Scientist: The target is an HTH LytTR-type domain-containing protein from Pseudoalteromonas: MLDEHKEREQPTKIKISHAGKTDFISCEEICFCKGARDYVELVINNRGSVLHHNSLSELESTLPATFLRVHRSYIVNTQFITSLSRSASGTGILHLSTGDEVPVSRRIMPKVRDALG

The starting design is an 89-residue minibinder: NPPSPKSVLYALTYLNGVMSKYLKKLKKKAKKAKSKEARLDLLDEIHEDYAKEVEKNGKALSAEQKKALINQLYAKAMEIVKKVEKEKQ

Modelled complex:
Amino acid sequence: MLDEHKEREQPTKIKISHAGKTDFISCEEICFCKGARDYVELVINNRGSVLHHNSLSELESTLPATFLRVHRSYIVNTQFITSLSRSASGTGILHLSTGDEVPVSRRIMPKVRDALG
Amino acid sequence: NPPSPKSVLYALTYLNGVMSKYLKKLKKKAKKAKSKEARLDLLDEIHEDYAKEVEKNGKALSAEQKKALINQLYAKAMEIVKKVEKEKQ
């Protein structure tokens, strides 16, 4: 019982609320999340994006383990990553299968390299 | 046509001044921040901003000189965050 409960604690869908509307989005369809001052933008595969009135920190704790905080303003779904480019400053760019590019902070680069490795 | 020694010196002097300004701003903001995560976010932000400043105003500098400036800022910023974290414990 406890082992089954632990295996099912991560959600497959997330509730999205913004501007009086509620949606339920499959986490596997989310490509990445981009934080802004008052909201988070969730970029959905083949659907554009939806807005959510949560913080990246709260989303980070809610999303499945396939999601990785890679920048103060970005969480990425690692299932969509195709490659990683490194800059001279030690920051990086993740290239997604969608054609999107997501920045990686220098401090987090070792963690990202390990996760891809 | 290599850059003149005067233009290299000018760029280094300017960018060292910018580095000092950014590190002072980091120290102020890190002391006010409410969590380690917030302080690390501040460090990441000034690192990225300084790297942009070095590219914009360091055109007279070699790639190695630009990298050295950015690495110096990053190391000093890490030391500031570590010191503030120790003071908060």

How does it sit?

Colleague: Its helix 2 runs along the target's Arg69, His71, Arg72, Ser105 and Arg107, while helices 2 and 3 both meet the target's Ser89 and Arg106. All structures and binding changes here are computed predictions, not observations.

Scientist: Does the binder attach better after the swap D41N?

Colleague: No, it is predicted to attach far less well. Asp41 in helix 2 rests against the target's Arg72, and with Asn the model finds no reliable placement. The negative charge probably matters beside that arginine.

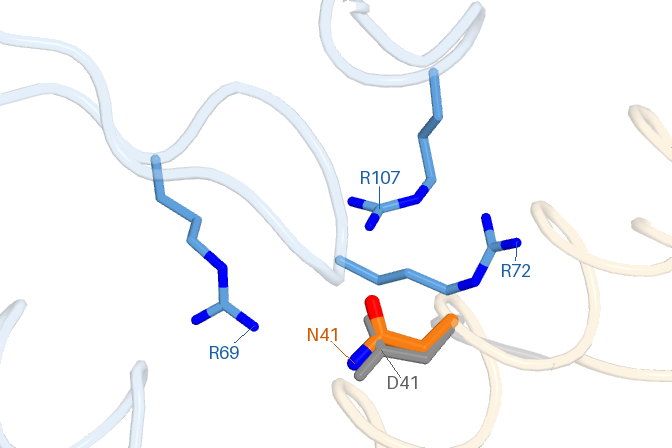
D41N laid onto the earlier pose near Arg69, Arg72 and Arg107, with the old side chain gray, the new one orange and target residues blue. In every panel, a dashed line is a polar contact in that particular model; the description keeps to bonds found in a majority of the models.

Scientist: Does the A51Q candidate bind more tightly?

Colleague: No, predicted binding is much weaker. Ala51 in helix 2 only grazes the target's Ser89, and Gln leaves the docking uncertain. There may be too little room for a longer side chain.

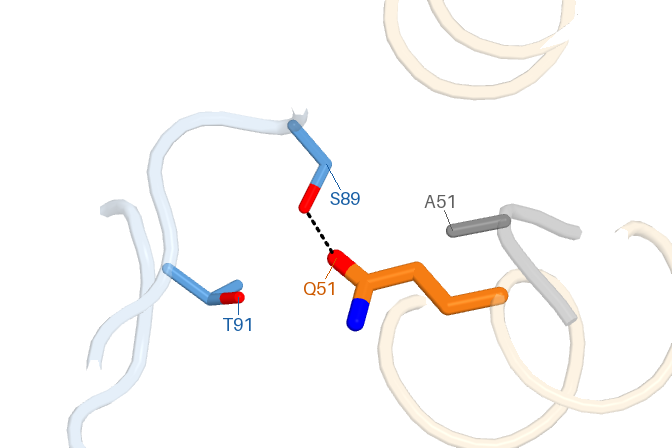
A51Q beside the target's Ser89 and Thr91.

Scientist: Does D44H improve binding?

Colleague: No, computed binding drops sharply. Asp44 in helix 2 lies against the target's Ser105 and Arg107, forming a salt bridge with the arginine. His, larger and mostly neutral, cannot replace that charge pair and gives no dependable pose.

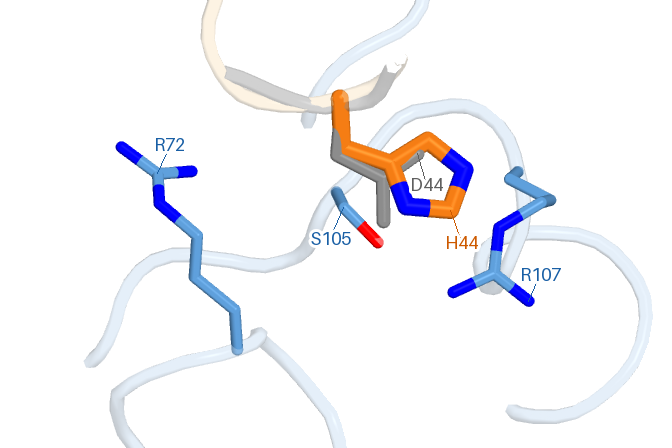
D44H laid onto the earlier pose near the target's Arg72, Ser105 and Arg107.

Scientist: Does L40E hurt?

Colleague: No, it is predicted to help. Leu40 in helix 2 packs against the target's Arg107. Glu keeps that packing and adds a salt bridge, which likely explains the gain. This becomes the working design.

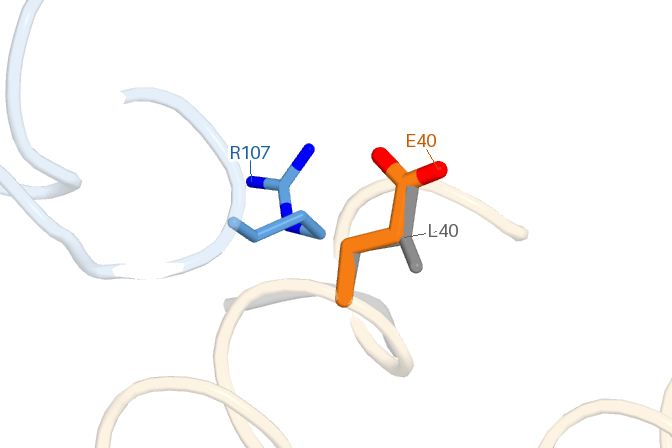
L40E beside the target's Arg107.

Scientist: What's your verdict on E40R: help, hindrance or neither?

Colleague: A major predicted hindrance. Arg replaces the acid paired with the target's Arg107, and the binder has no clear placement. The positive charges presumably repel, so Glu40 stays.

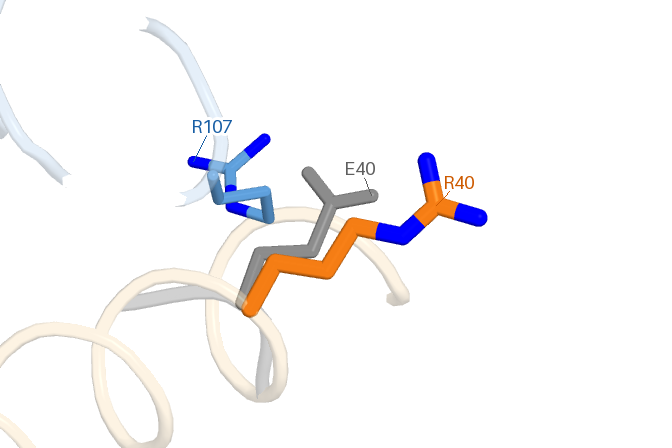
E40R laid onto the earlier pose near the target's Arg107.

Scientist: Does E48Y outperform the working design?

Colleague: No, it falls far short in the prediction. Glu48 in helix 2 hydrogen-bonds to the target's His71 and forms a salt bridge with its Arg72. Tyr brings bulk without the charge, and no convincing complex emerges.

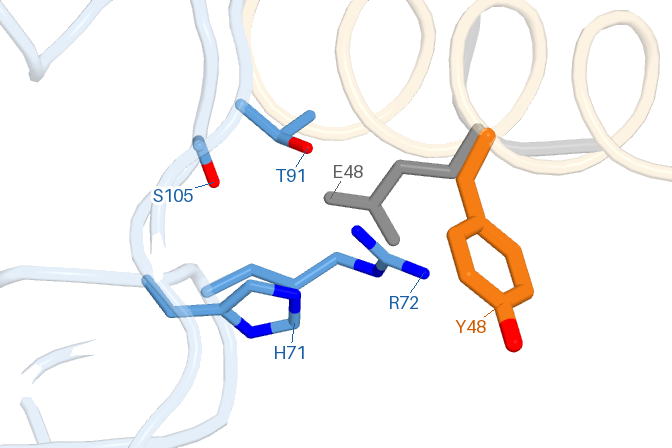
E48Y laid onto the earlier pose near the target's His71, Arg72, Thr91 and Ser105.

Scientist: Does the binder attach better after H47W?

Colleague: No, modelled attachment is far poorer. His47 in helix 2 hydrogen-bonds to the backbone of the target's Ser89 and nestles against that serine and Arg106. Trp yields no trustworthy pose, perhaps because its larger ring cannot keep that fit.

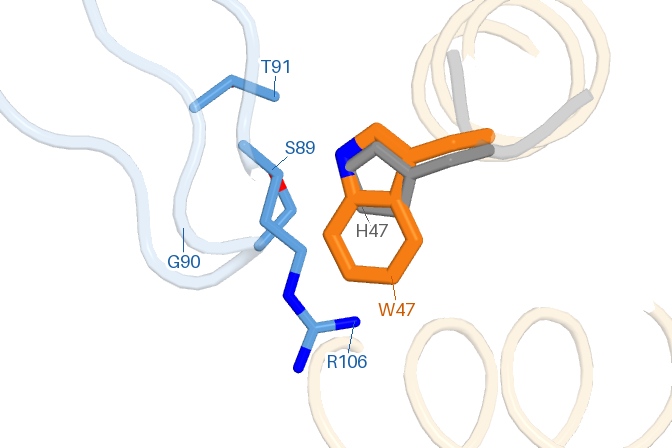
H47W beside the target's Ser89, Gly90, Thr91 and Arg106.

Scientist: Is the E37L candidate a tighter binder?

Colleague: No, it is expected to be much weaker. Glu37 in helix 2 makes a hydrogen bond to the target's Ser57 and a salt bridge to its Arg69. Leu holds no lasting contact, and the binder's Asp41 also loses touch with the target's Arg72, so the effect seems to spread along the helix.

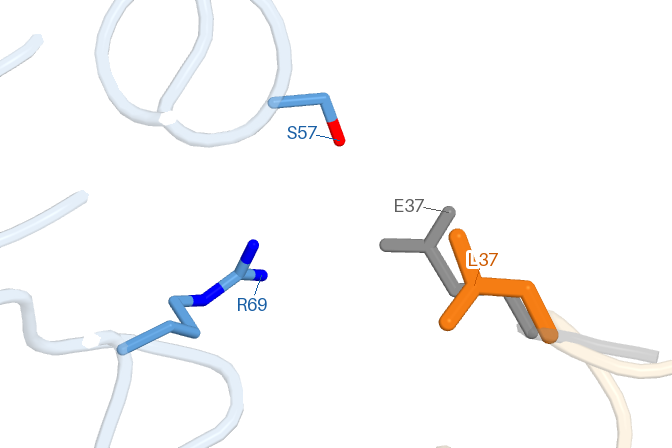
E37L with the target's Ser57 and Arg69.

Scientist: Does Y74F make it bind better?

Colleague: No, predicted binding is far worse. Tyr74 in helix 3 leans on the target's Arg106. Phe removes only the hydroxyl, yet the placement becomes unreliable. That suggests the polar group matters, though the packing contact doesn't show why.

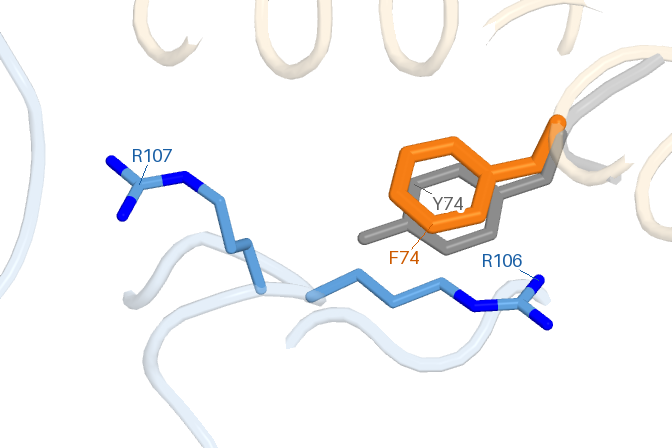
Y74F laid onto the earlier pose near the target's Arg106 and Arg107.

Scientist: Does H47D hurt binding?

Colleague: Yes, badly, according to the model. Asp gains a salt bridge with the target's Arg106 but loses the histidine's packing and its hydrogen bond to the target's Ser89 backbone. Apparently a charge pair cannot make up for that fit.

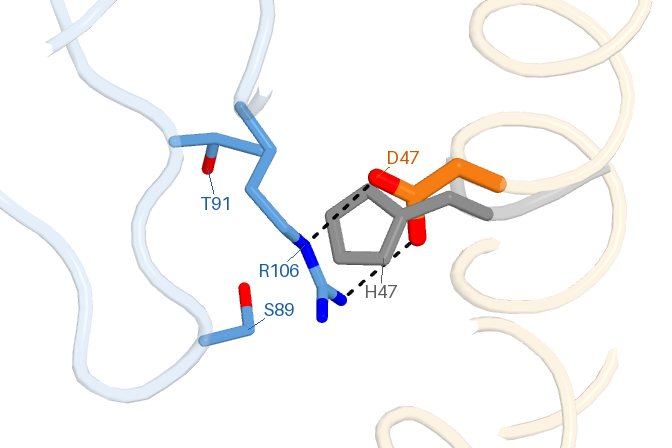
H47D beside the target's Ser89, Thr91 and Arg106.

Scientist: Is N71D a help, a hindrance or neither?

Colleague: A predicted help. The binder's Asn71 in helix 3 hydrogen-bonds to the target's Arg106, and Asp turns that into a salt bridge. Their shapes are nearly identical, so it probably adds attraction without disturbing the fit. The working design now carries L40E+N71D.

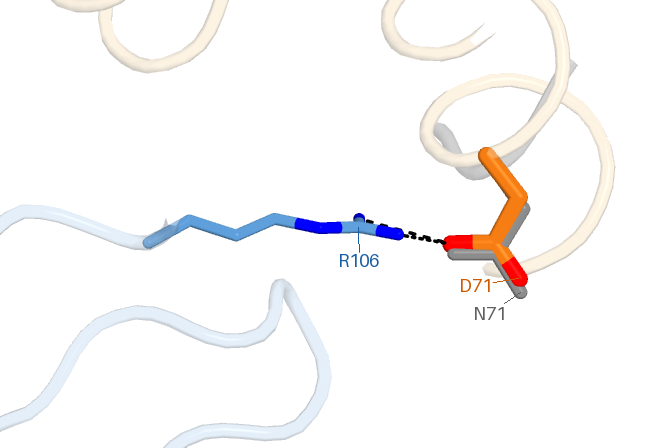
N71D beside the target's Arg106.

Scientist: Does E45D beat the working design?

Colleague: No, its computed binding is far behind. Glu45 in helix 2 lies along the target's Arg72, while Asp leaves the docking in doubt. The charge is the same, so shorter reach or Asp's poorer helix-forming tendency may be responsible.

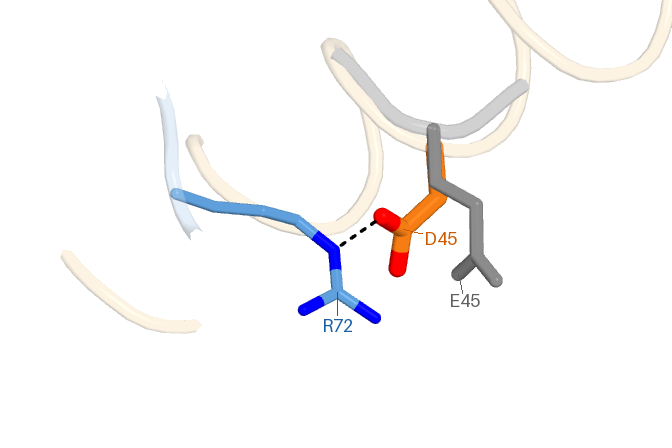
E45D beside the target's Arg72.

Scientist: Does the binder attach better with E48R?

Colleague: No, predicted attachment is much worse. The acid linking the target's His71 and Arg72 becomes a positive group, likely repelled by that arginine, and the model cannot place the binder with confidence.

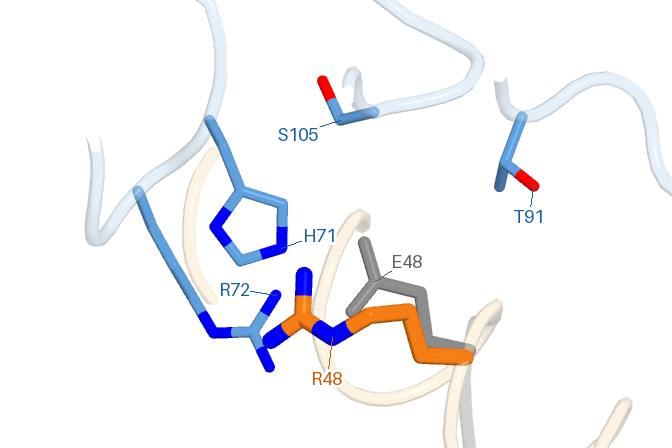
E48R laid onto the earlier pose near the target's His71, Arg72, Thr91 and Ser105.

Scientist: Does Y74W bind more tightly?

Colleague: No, predicted binding is essentially unchanged. Trp keeps the packing on the target's Arg106 and also reaches its Arg107. Like Tyr and unlike Phe, it is an aromatic that can donate a hydrogen bond, which may be why it is tolerated. Tyr74 stays.

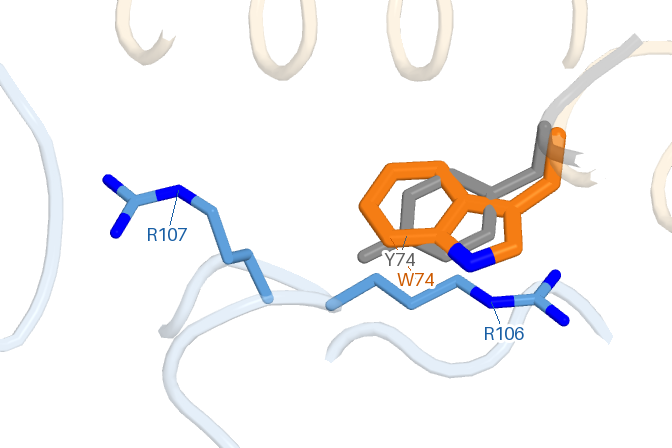
Y74W beside the target's Arg106 and Arg107.

Scientist: Does E45Q improve binding?

Colleague: No, modelled binding stays about the same. Gln rests on the target's Arg72 just as Glu does. Set beside the Asp result, this suggests length counts for more than charge here. The working design keeps Glu45.

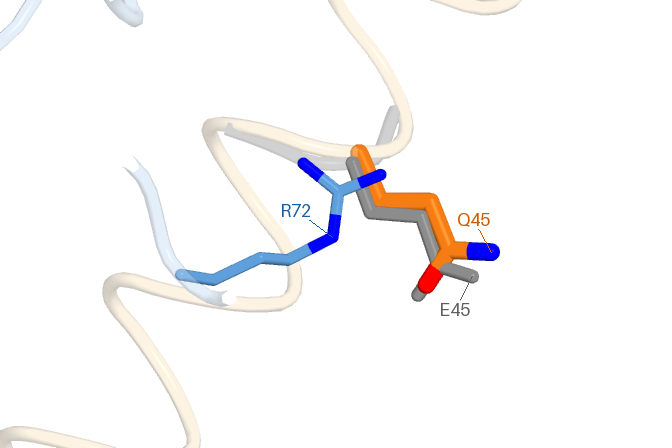
E45Q beside the target's Arg72.

Scientist: Does D44W hurt?

Colleague: Yes, the predicted loss is large. Trp removes the acid paired with the target's Arg107 and puts a big ring where Asp meets the target's Ser105. As with His, no credible pose results, so this site probably needs something small and negative.

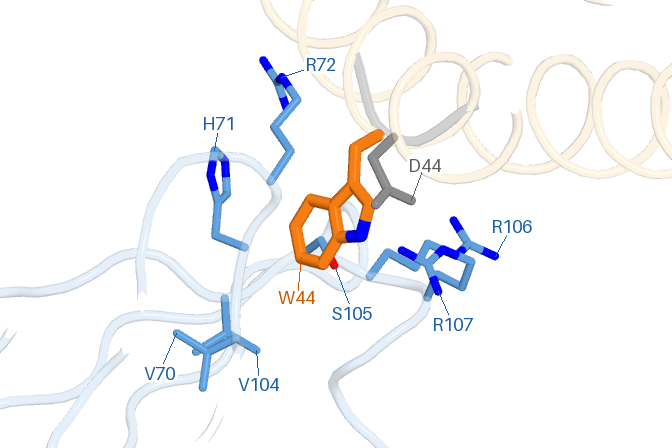
D44W laid onto the earlier pose near target residues including Arg72, Ser105 and Arg107.

Scientist: And your verdict on Y74E?

Colleague: A severe hindrance, as computed. An acid might seem suited to the target's Arg106, but it replaces the ring packed there, and the placement becomes uncertain. Polarity without an aromatic face appears insufficient.

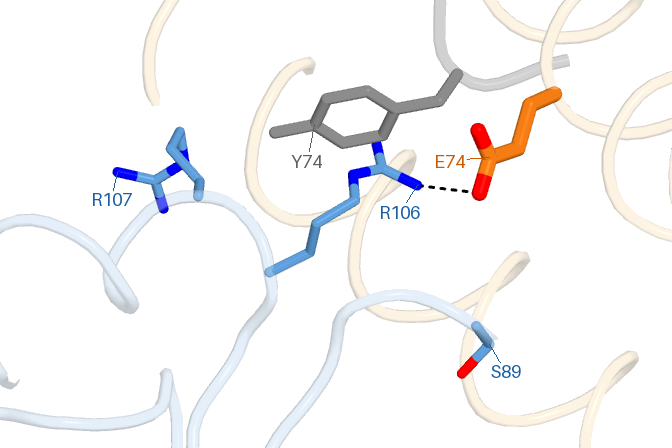
Y74E beside the target's Ser89, Arg106 and Arg107.

Scientist: Does E48L outperform the working design?

Colleague: No, it is predicted to do far worse. Leu can form neither the hydrogen bond to the target's His71 nor the salt bridge to its Arg72, and gives no reliable complex. Tyr, Arg and Leu all lack the carboxylate, the likely common cause.

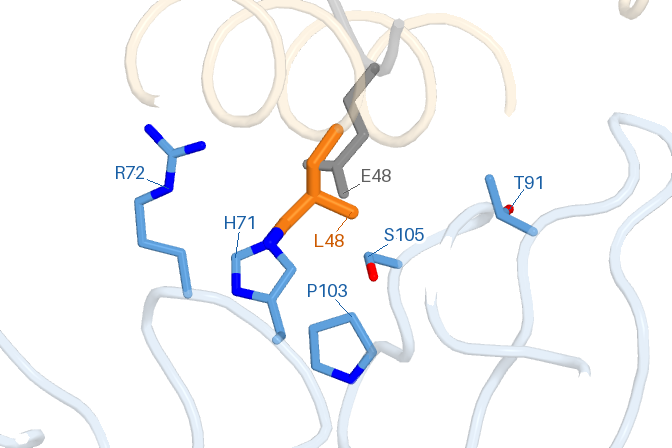
E48L among target residues including His71, Arg72 and Ser105.

Scientist: Does the binder attach better after I70Q?

Colleague: No, expected attachment is far weaker. Ile70 in helix 3 packs against the target's Ser89. Gln keeps that contact and adds a hydrogen bond to the serine's backbone, so the contacts don't explain the loss. Burying a polar group may be costly here.

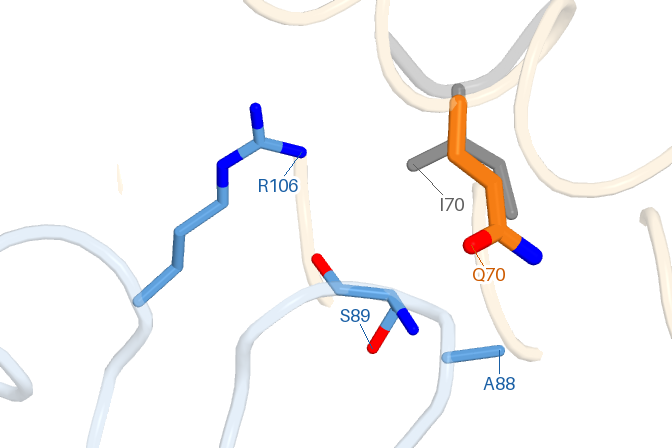
I70Q beside the target's Ala88, Ser89 and Arg106.

Scientist: Which design comes out best overall?

Colleague: The one with L40E+N71D, predicted to bind far better than the start, with a confidently modelled interface. Its sequence is: NPPSPKSVLYALTYLNGVMSKYLKKLKKKAKKAKSKEAREDLLDEIHEDYAKEVEKNGKALSAEQKKALIDQLYAKAMEIVKKVEKEKQ

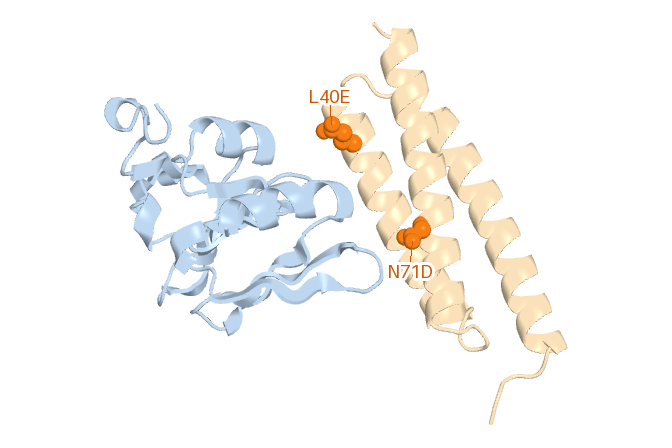
The final complex, with the target pale blue, the binder pale orange and the side chains that differ from the start as orange spheres.

Scientist: So what does this target want from a binder?

Colleague: The predictions favor acids facing its arginines: the binder's Glu40 and Asp44 at Arg107, Asp71 at Arg106, Asp41 at Arg72, and Glu48 at His71 and Arg72. Both gains come from adding charge with little change in size, where a neutral residue already touches an arginine. Glu37 also seems worth keeping, although it is not among the final model's contacts.

Elsewhere they favor fit. Binder position 45 takes Glu or Gln but not the shorter Asp. Around the target's Ser89, they prefer His47, hydrophobic Ile70 and small Ala51. Against the target's Arg106, binder position 74 suits an aromatic with a polar group, Tyr or Trp.

They argue against positive charges facing the arginines, bulky replacements at 44, 47 or 48, and trading His47 or Tyr74 for an acid. An added salt bridge or hydrogen bond does not by itself mean better predicted binding.